Interviewer: The target is chemokine-like protein MC148 from Molluscum contagiosum virus subtype 1.

Its sequence is: MRGGDVFASVVLMLLLALPRPGVSLARRKCCLNPTNRPIPNPLLQDLSRVDYQAIGHDCGREAFRVTLQDGRQGCVSVGNKSLLDWLRGHKDLCPQIWSGCESL

The starting minibinder is: GFDYIKEFERQFDLLVKGDAEAKEFKELKNKLKEALLSKGKEEAAKKFTKKMAKITEIFIFGEGEGEPFSSEEQQKRLKELKKDVTEILKELQQ

Structure prediction before any mutation:
């Protein structure tokens, strides 16, 4: 066993175990106040992906996380009429883990 | 001929009302950018593109990480954006 490989693995594990100031990666991606306001149809054409944020120990609120074609992301309420109407015409983009997809 | 500013303002007002059609709005965005570029207004075309991308941010995003604007703040920002884009499009009147 080469000492360099073992050393590098141990150092990496120790670095991952150390707390890092100012970093909270998982929690910074939760939608906290998803919008329920109408979204004009031309803007919905820019969506490339819709993900479902379930209520759980990481996130305290159910939401859709939408991704635009340029990679930007936003937060939309799962009851947002504009998005739901759009998903009815684009069912292939409905996030499969959301049970509401079956009733669109 | 073409009154680019009048047509932008008409389509923007339709967008805010929820009456804009996606194809017409997209075609107008492309036409305005191409008009700026054809007159050699490359910086204005870059500003135009950046401002138009902010429309989606106002409706879906917010100032923070995914928090939406209040209804009053949304309307204020839409009004400011309309004014900013109209100012950029004055380069076409040159």
């Amino acid at each position: 066993m080469r000492g360099g490989d073992v050393f590098a693995s141990v150092v990496l594990m120790l670095l991952l175990a150390l707390p890092r100031p100012g970093v909270s990666l998982a929690r910074r991606k939760c939608c906290l106040n998803p919008t329920n306001r109408p979204i004009p149809n031309p803007l919905l054409q820019d969506l490339s992906r819709v993900d479902y944020q379930a209520i759980g120990h990481d996130c305290g609120r159910e939401a859709f996380r939408v991704t635009l074609q340029d990679g930007r992301q936003g937060c939309v309420s799962v009851g947002n009429k504009s998005l739901l109407d759009w998903l009815r015409g684009h069912k292939d983009l409905c996030p499969q883990i959301w049970s509401g997809c079956e009733s669109l | 001929g073409f009154d680019y500013i009048k047509e932008f303002e008409r389509q923007f007002d339709l967008l805010v009302k929820g009456d804009a059609e996606a194809k017409e709005f997209k075609e107008l965005k492309n036409k305005l950018k191409e008009a700026l570029l054809s007159k050699g207004k490359e910086e204005a075309a870059k500003k135009f593109t950046k401002k138009m991308a902010k429309i989606t941010e106002i409706f879906i995003f917010g100032e923070g990480e995914g928090e939406p604007f209040s209804s009053e703040e949304q309307q204020k920002r839409l009004k400011e954006l309309k004014k900013d884009v109209t100012e950029i499009l004055k380069e076409l009147q040159q």

Designer: Every structure and effect on binding here is a computed best guess, not a measurement.

Interviewer: The first candidate is A22->S, in the binder's second helix, where alanine rests against target P42 and Q45. What happens?

Designer: It is predicted to bind much more weakly, with no reliable placement on the target. A hydroxyl probably sits poorly against the nonpolar proline ring. The starting design remains the parent.

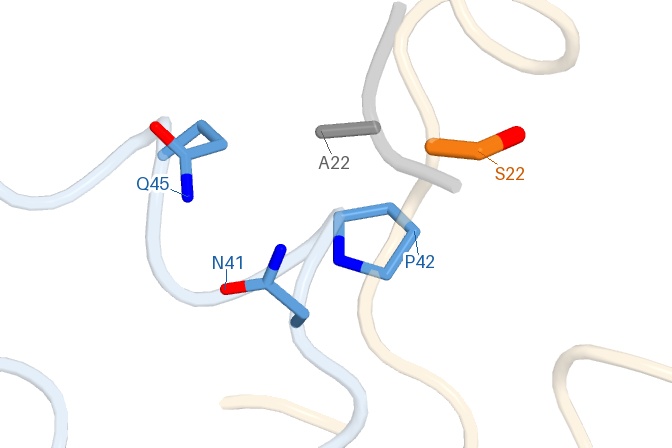
A22->S beside target N41, P42 and Q45, with the old side chain gray, the new one orange and target residues blue. Each close-up shows one of several predicted models, with close polar atoms joined by dashes; the description keeps to bonds found in a majority of the models.

Interviewer: In the third helix, the backbone of binder A53 hydrogen-bonds to target R72. What about A53->T?

Designer: Predicted affinity is far lower, and the binder's position becomes uncertain. Threonine branches close to the backbone, which may strain the helix or crowd the arginine. Alanine stays.

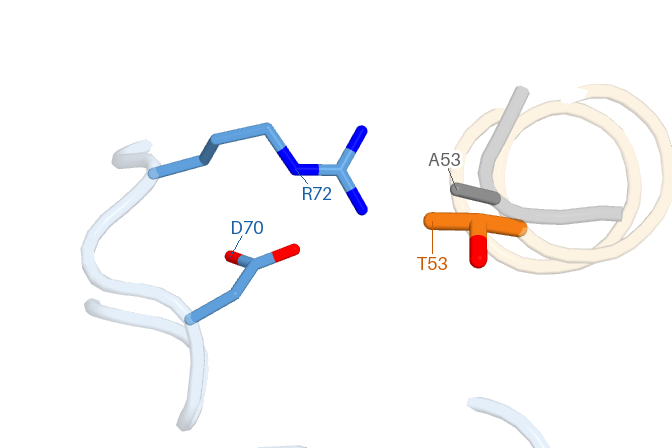
A53->T with target D70 and R72.

Interviewer: S70->L changes a binder loop serine that grazes target R37. How does it fare?

Designer: Much weaker binding is predicted, so it is dropped. No dependable complex emerges to explain why, though the loop may need a small polar residue here.

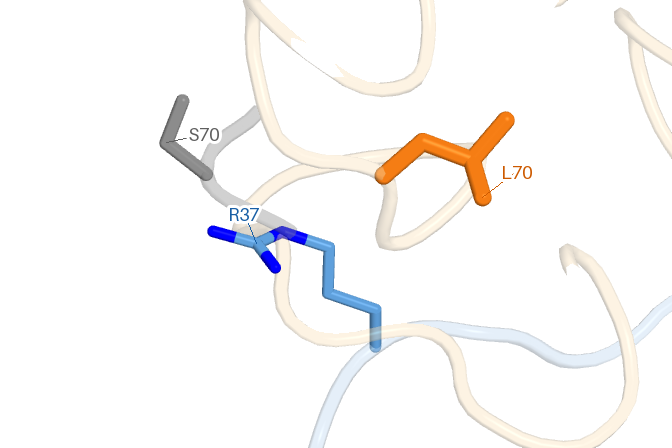
S70->L with target R37.

Interviewer: And E65->K, where the binder's loop glutamate has no lasting contact with the target?

Designer: Predicted affinity is again much lower, without a credible binding arrangement, and glutamate stays. Contacts don't explain this, but added positive charge might be unwelcome near an arginine-rich site.

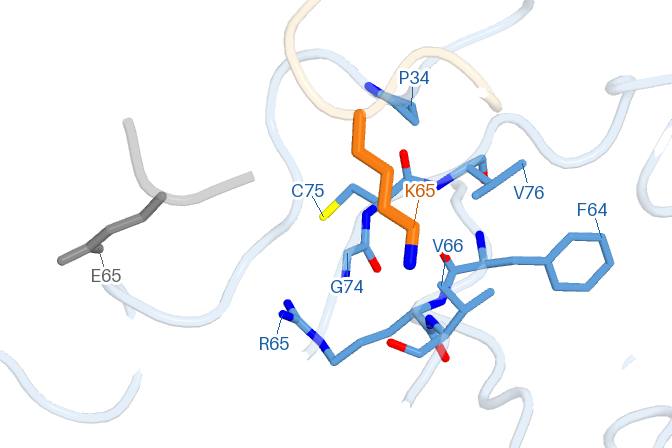
E65->K with target residues including P34, R65 and C75.

Interviewer: Binder S71, in the fourth helix, only brushes target R37. What does S71->E do?

Designer: This candidate is predicted to bind more tightly and becomes the parent. Glutamate also only brushes the arginine, so the gain may come from charge attraction, which needs no close packing.

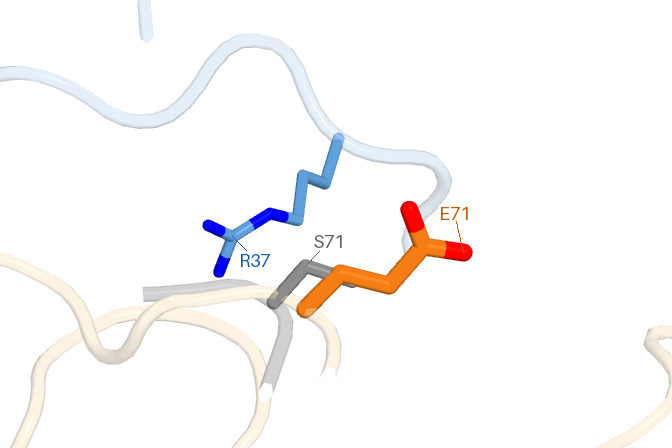
S71->E with target R37.

Interviewer: On that parent, what about S70->Q, replacing the serine that skims target R37?

Designer: Predicted affinity is lower, so serine remains. Glutamine skims the same arginine. Binder E67 gains hydrogen bonds to the backbone of target L32 and N33, while binder F69 loses its backbone hydrogen bond to target R37. Since both larger replacements lose ground, serine may help set the loop's shape.

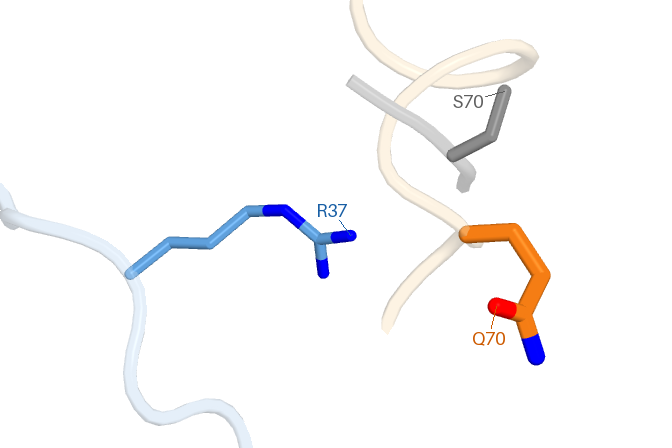
S70->Q with target R37.

Interviewer: F59->Y adds a hydroxyl to a third-helix ring lying against target P40 and L43. What follows?

Designer: The candidate is predicted to bind far more weakly and is set aside. It has no trustworthy fit, perhaps because this nonpolar patch offers the hydroxyl neither room nor a partner.

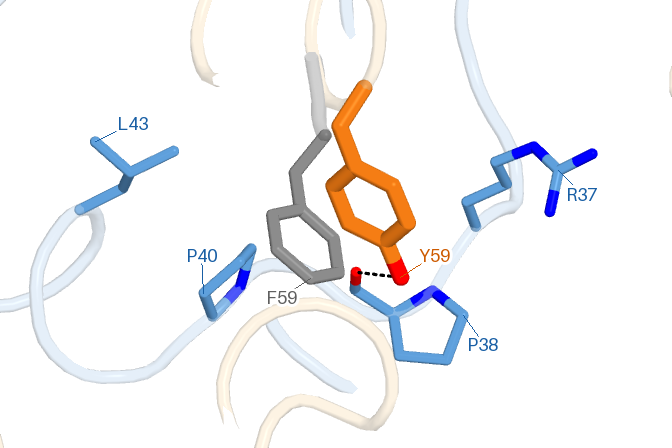
F59->Y with target R37, P38, P40 and L43.

Interviewer: Binder F25, in the second helix, leans on target P42. How does F25->W compare?

Designer: Predicted affinity is higher, and W25 joins E71 in the parent. Tryptophan meets the same proline, and its broader ring probably covers it better. Aromatic faces often pair well with proline.

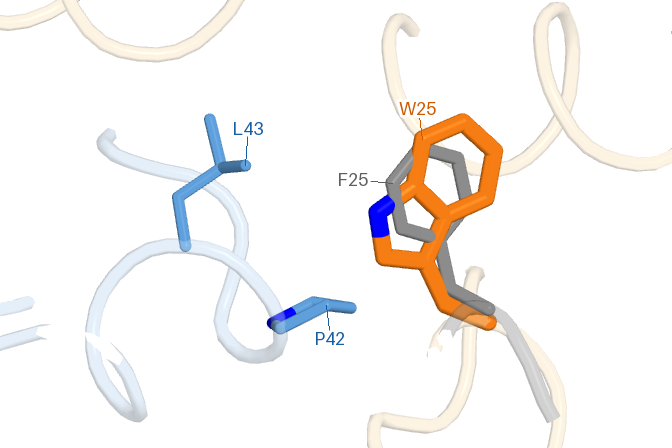
F25->W with target P42 and L43.

Interviewer: E57->D shortens the third-helix side chain that forms a salt bridge with target R72. Does length matter?

Designer: Predicted affinity is about the same. Aspartate keeps the bridge, suggesting that charge matters more than reach. The parent retains glutamate.

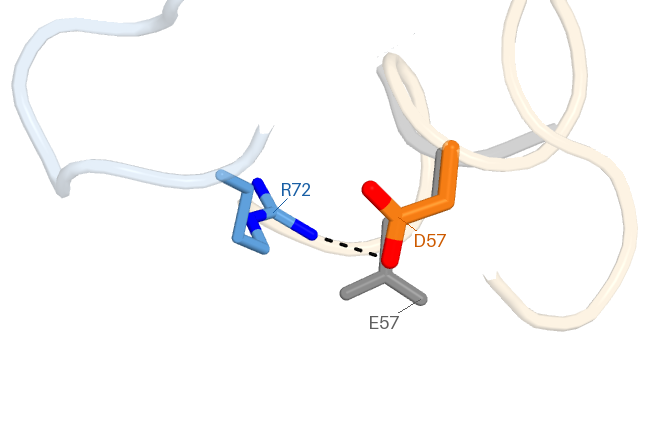
E57->D with target R72.

Interviewer: What about F59->L, exchanging the ring against target P40 and L43 for a smaller hydrophobic group?

Designer: Binding is predicted to be much weaker, with no settled position for the binder. Hydrophobicity alone seems insufficient, and the ring's size and flatness probably matter. Phenylalanine stays.

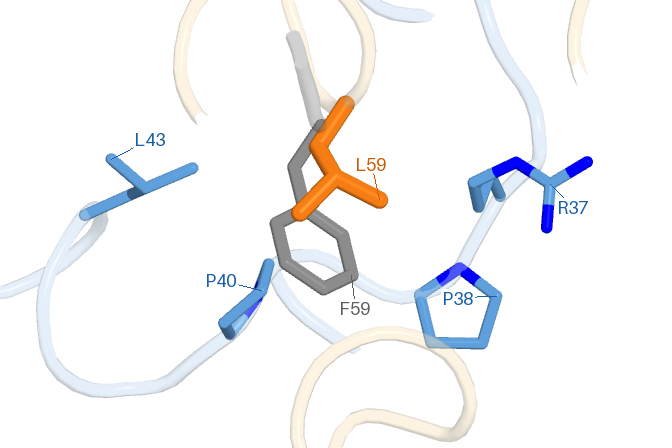
F59->L with target R37, P38, P40 and L43.

Interviewer: And F59->R, at that same contact with target P40 and L43?

Designer: It too has far lower predicted affinity and is dropped. Its placement is unreliable, but burying a charge there would presumably be costly. All three replacements point to a patch closely matched to phenylalanine.

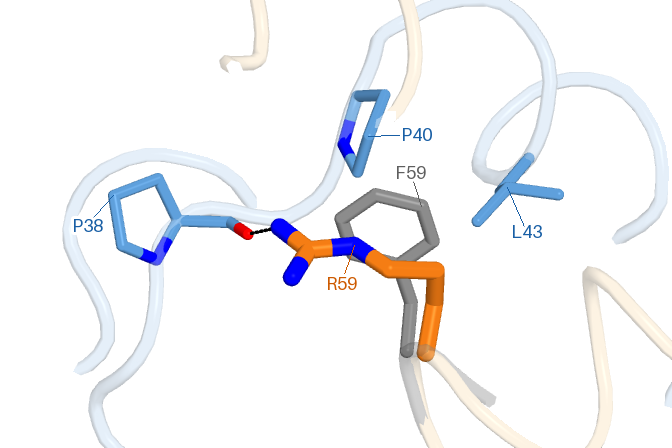
F59->R with target P38, P40 and L43.

Interviewer: Binder loop residue F69 hydrogen-bonds through its backbone to target R37. What does F69->E give?

Designer: Much weaker predicted binding and no convincing complex, so the parent stands. Glutamate could make the same backbone bond, but the ring may be what holds the loop in position. Placing an acid near an arginine is apparently not enough.

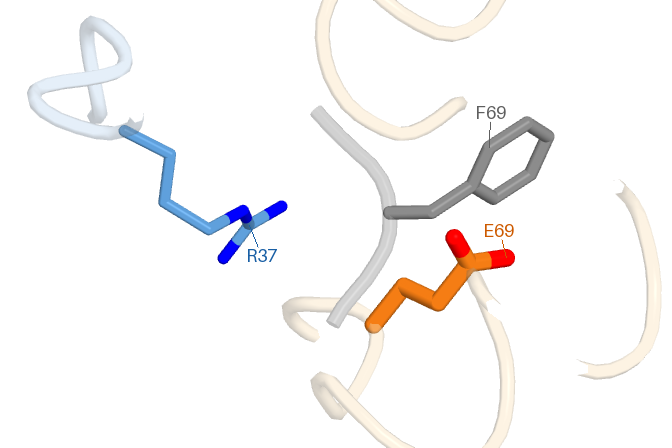
F69->E with target R37.

Interviewer: A20->M lengthens a binder loop residue that just reaches target P42. What is the result?

Designer: Predicted affinity is essentially unchanged, and alanine is kept. Methionine settles against the proline, and binder E67 gains a hydrogen bond to target N33. The cost of ordering a flexible side chain may offset those contacts.

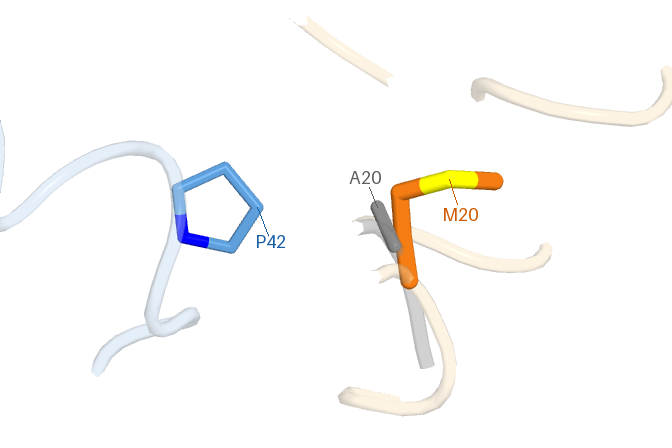
A20->M with target P42.

Interviewer: Next door, binder E21 also has only glancing contact with target P42. What about reversing its charge with E21->R?

Designer: It is predicted to bind about as tightly as the parent, which stays. Arginine's contact is just as marginal, so charge here probably matters little.

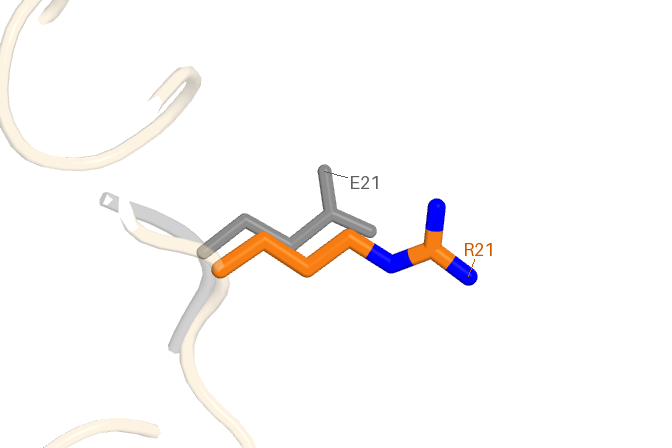
E21->R, with no target residue near enough to draw.

Interviewer: K54->E reverses a charge in the third helix, where lysine makes no consistent target contact. How does it do?

Designer: It is predicted to bind much more tightly and becomes the parent, keeping W25 and E71. Glutamate only grazes target R72, but the binder shifts. Binder W25 now meets target L43, binder K29 forms a salt bridge with target D46, and binder A53 rests against target R72. Binder F61 leaves target L68, R72 and Q73. Replacing repulsion with attraction near the arginine plausibly favors this new seating.

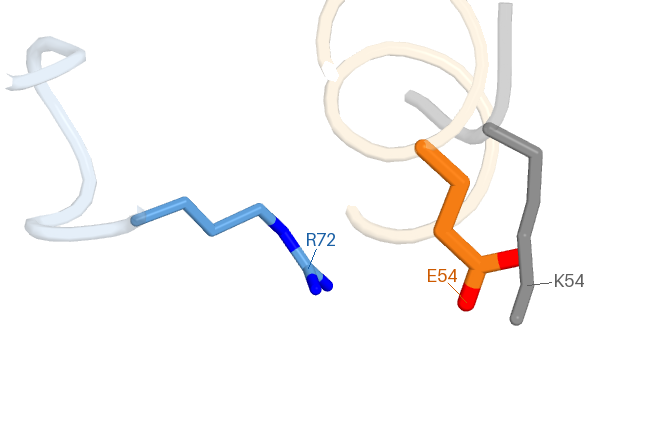
K54->E with target R72.

Interviewer: Binder A22 still sits against target P42 and Q45. What happens with A22->L?

Designer: Predicted affinity is far lower, so alanine stays. Leucine keeps both neighbors, but binder W25 loses target L43 and binder A53 loses target R72. The bulk may wedge the surfaces apart. Taken with serine, this suggests a need for something both small and nonpolar.

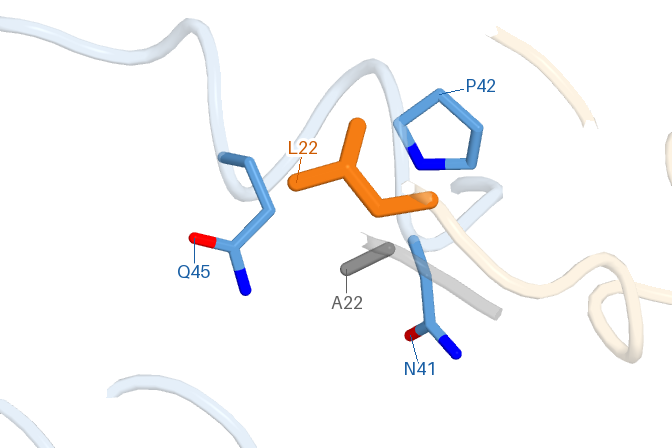
A22->L with target N41, P42 and Q45.

Interviewer: E54->G removes the side chain that lightly touches target R72. What is the effect?

Designer: The candidate is predicted to bind much more weakly, and glutamate is retained. Glycine has no persistent target contact. The contacts gained with glutamate disappear, and binder F61 returns to its earlier partners. Merely removing lysine thus seems insufficient: the negative charge probably matters, although glycine may also loosen the helix.

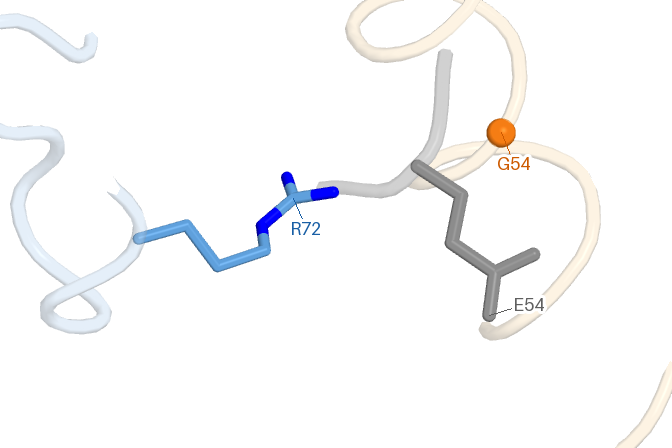
E54->G with target R72.

Interviewer: Binder I60, in the third helix, nestles against target strand residues V66, L68, G74 and V76, and shares a backbone-to-backbone hydrogen bond with target C75. What about I60->M?

Designer: Predicted affinity is much lower, leaving the parent in place. Methionine keeps that bond and target L68, but otherwise reaches target I39, L43, L44 and L47. Binder W25 loses target L43, binder T56 loses its hydrogen bond to target D46, and binder A53 trades packing against target R72 for a backbone hydrogen bond. Compact, branched isoleucine probably fits the strands without displacing its neighbors.

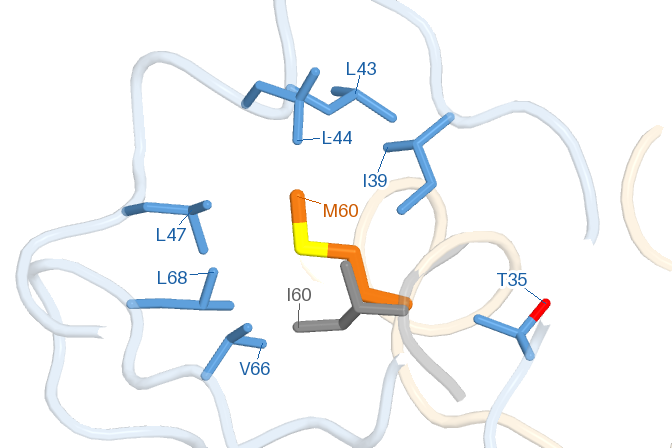
I60->M with target residues including I39, L43, L44, L47, V66 and L68.

Interviewer: How about A20->W, where the binder's alanine is at the fringe of target P42?

Designer: Far weaker binding is predicted, so alanine remains. Tryptophan only brushes target N41, while binder W25, T56 and I60 lose their packing against target L43, D46 and L68, respectively. Flexible methionine is tolerated on an earlier parent, so a rigid, bulky ring may be what disturbs the fit.

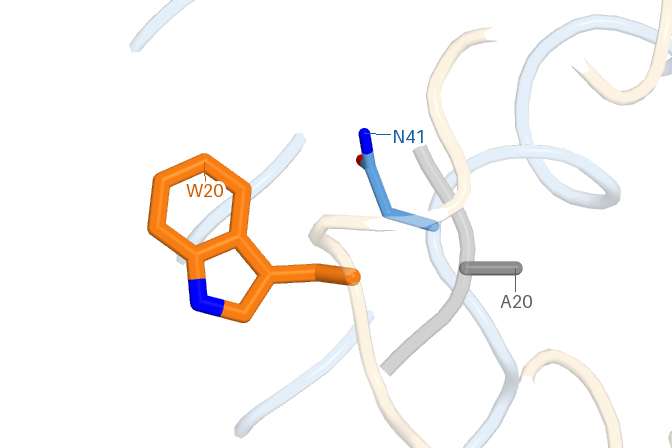
A20->W with target N41.

Interviewer: Which candidate is best overall?

Designer: The one carrying F25->W/K54->E/S71->E, which is predicted to bind far more tightly than the start, with a confidently modelled interface.

Its sequence is: GFDYIKEFERQFDLLVKGDAEAKEWKELKNKLKEALLSKGKEEAAKKFTKKMAEITEIFIFGEGEGEPFSEEEQQKRLKELKKDVTEILKELQQ

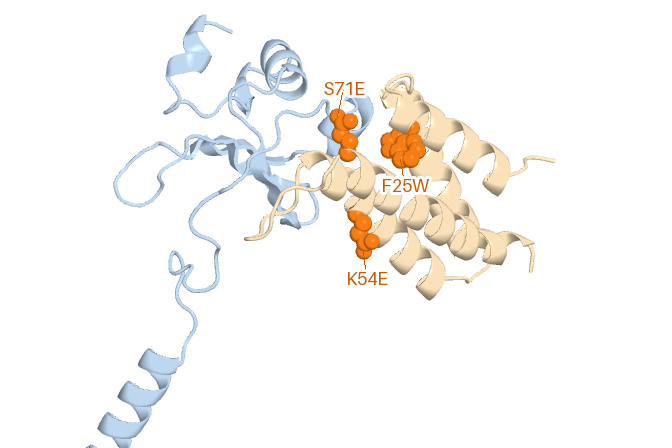
The final complex, with the target pale blue, the binder pale orange and the side chains of F25->W/K54->E/S71->E as orange spheres.

Interviewer: What does this target want from a binder?

Designer: The predictions favor a closely fitted nonpolar center. Binder L15, A22, W25, I55 and F59 cover the patch formed by target P40, P42 and L43, while binder I60 fits against the strands. The preferred binder side chains are a small nonpolar one at 22, a broad aromatic at 25, phenylalanine at 59 and isoleucine at 60.

Around that center, they favor complementary polar groups: acids at binder 54 and 57 near target R72, an acid at binder 71 near target R37, and binder K29 and T56 facing target D46. The binder's long loop does best keeping E65, F69 and S70.

They disfavor extra bulk at binder 22, 53 or 70, tryptophan at 20, lysine or glycine at 54, and polar replacements within the nonpolar patch. Added contacts alone do not ensure higher predicted affinity, while a well-placed charge can raise it with hardly any contact of its own.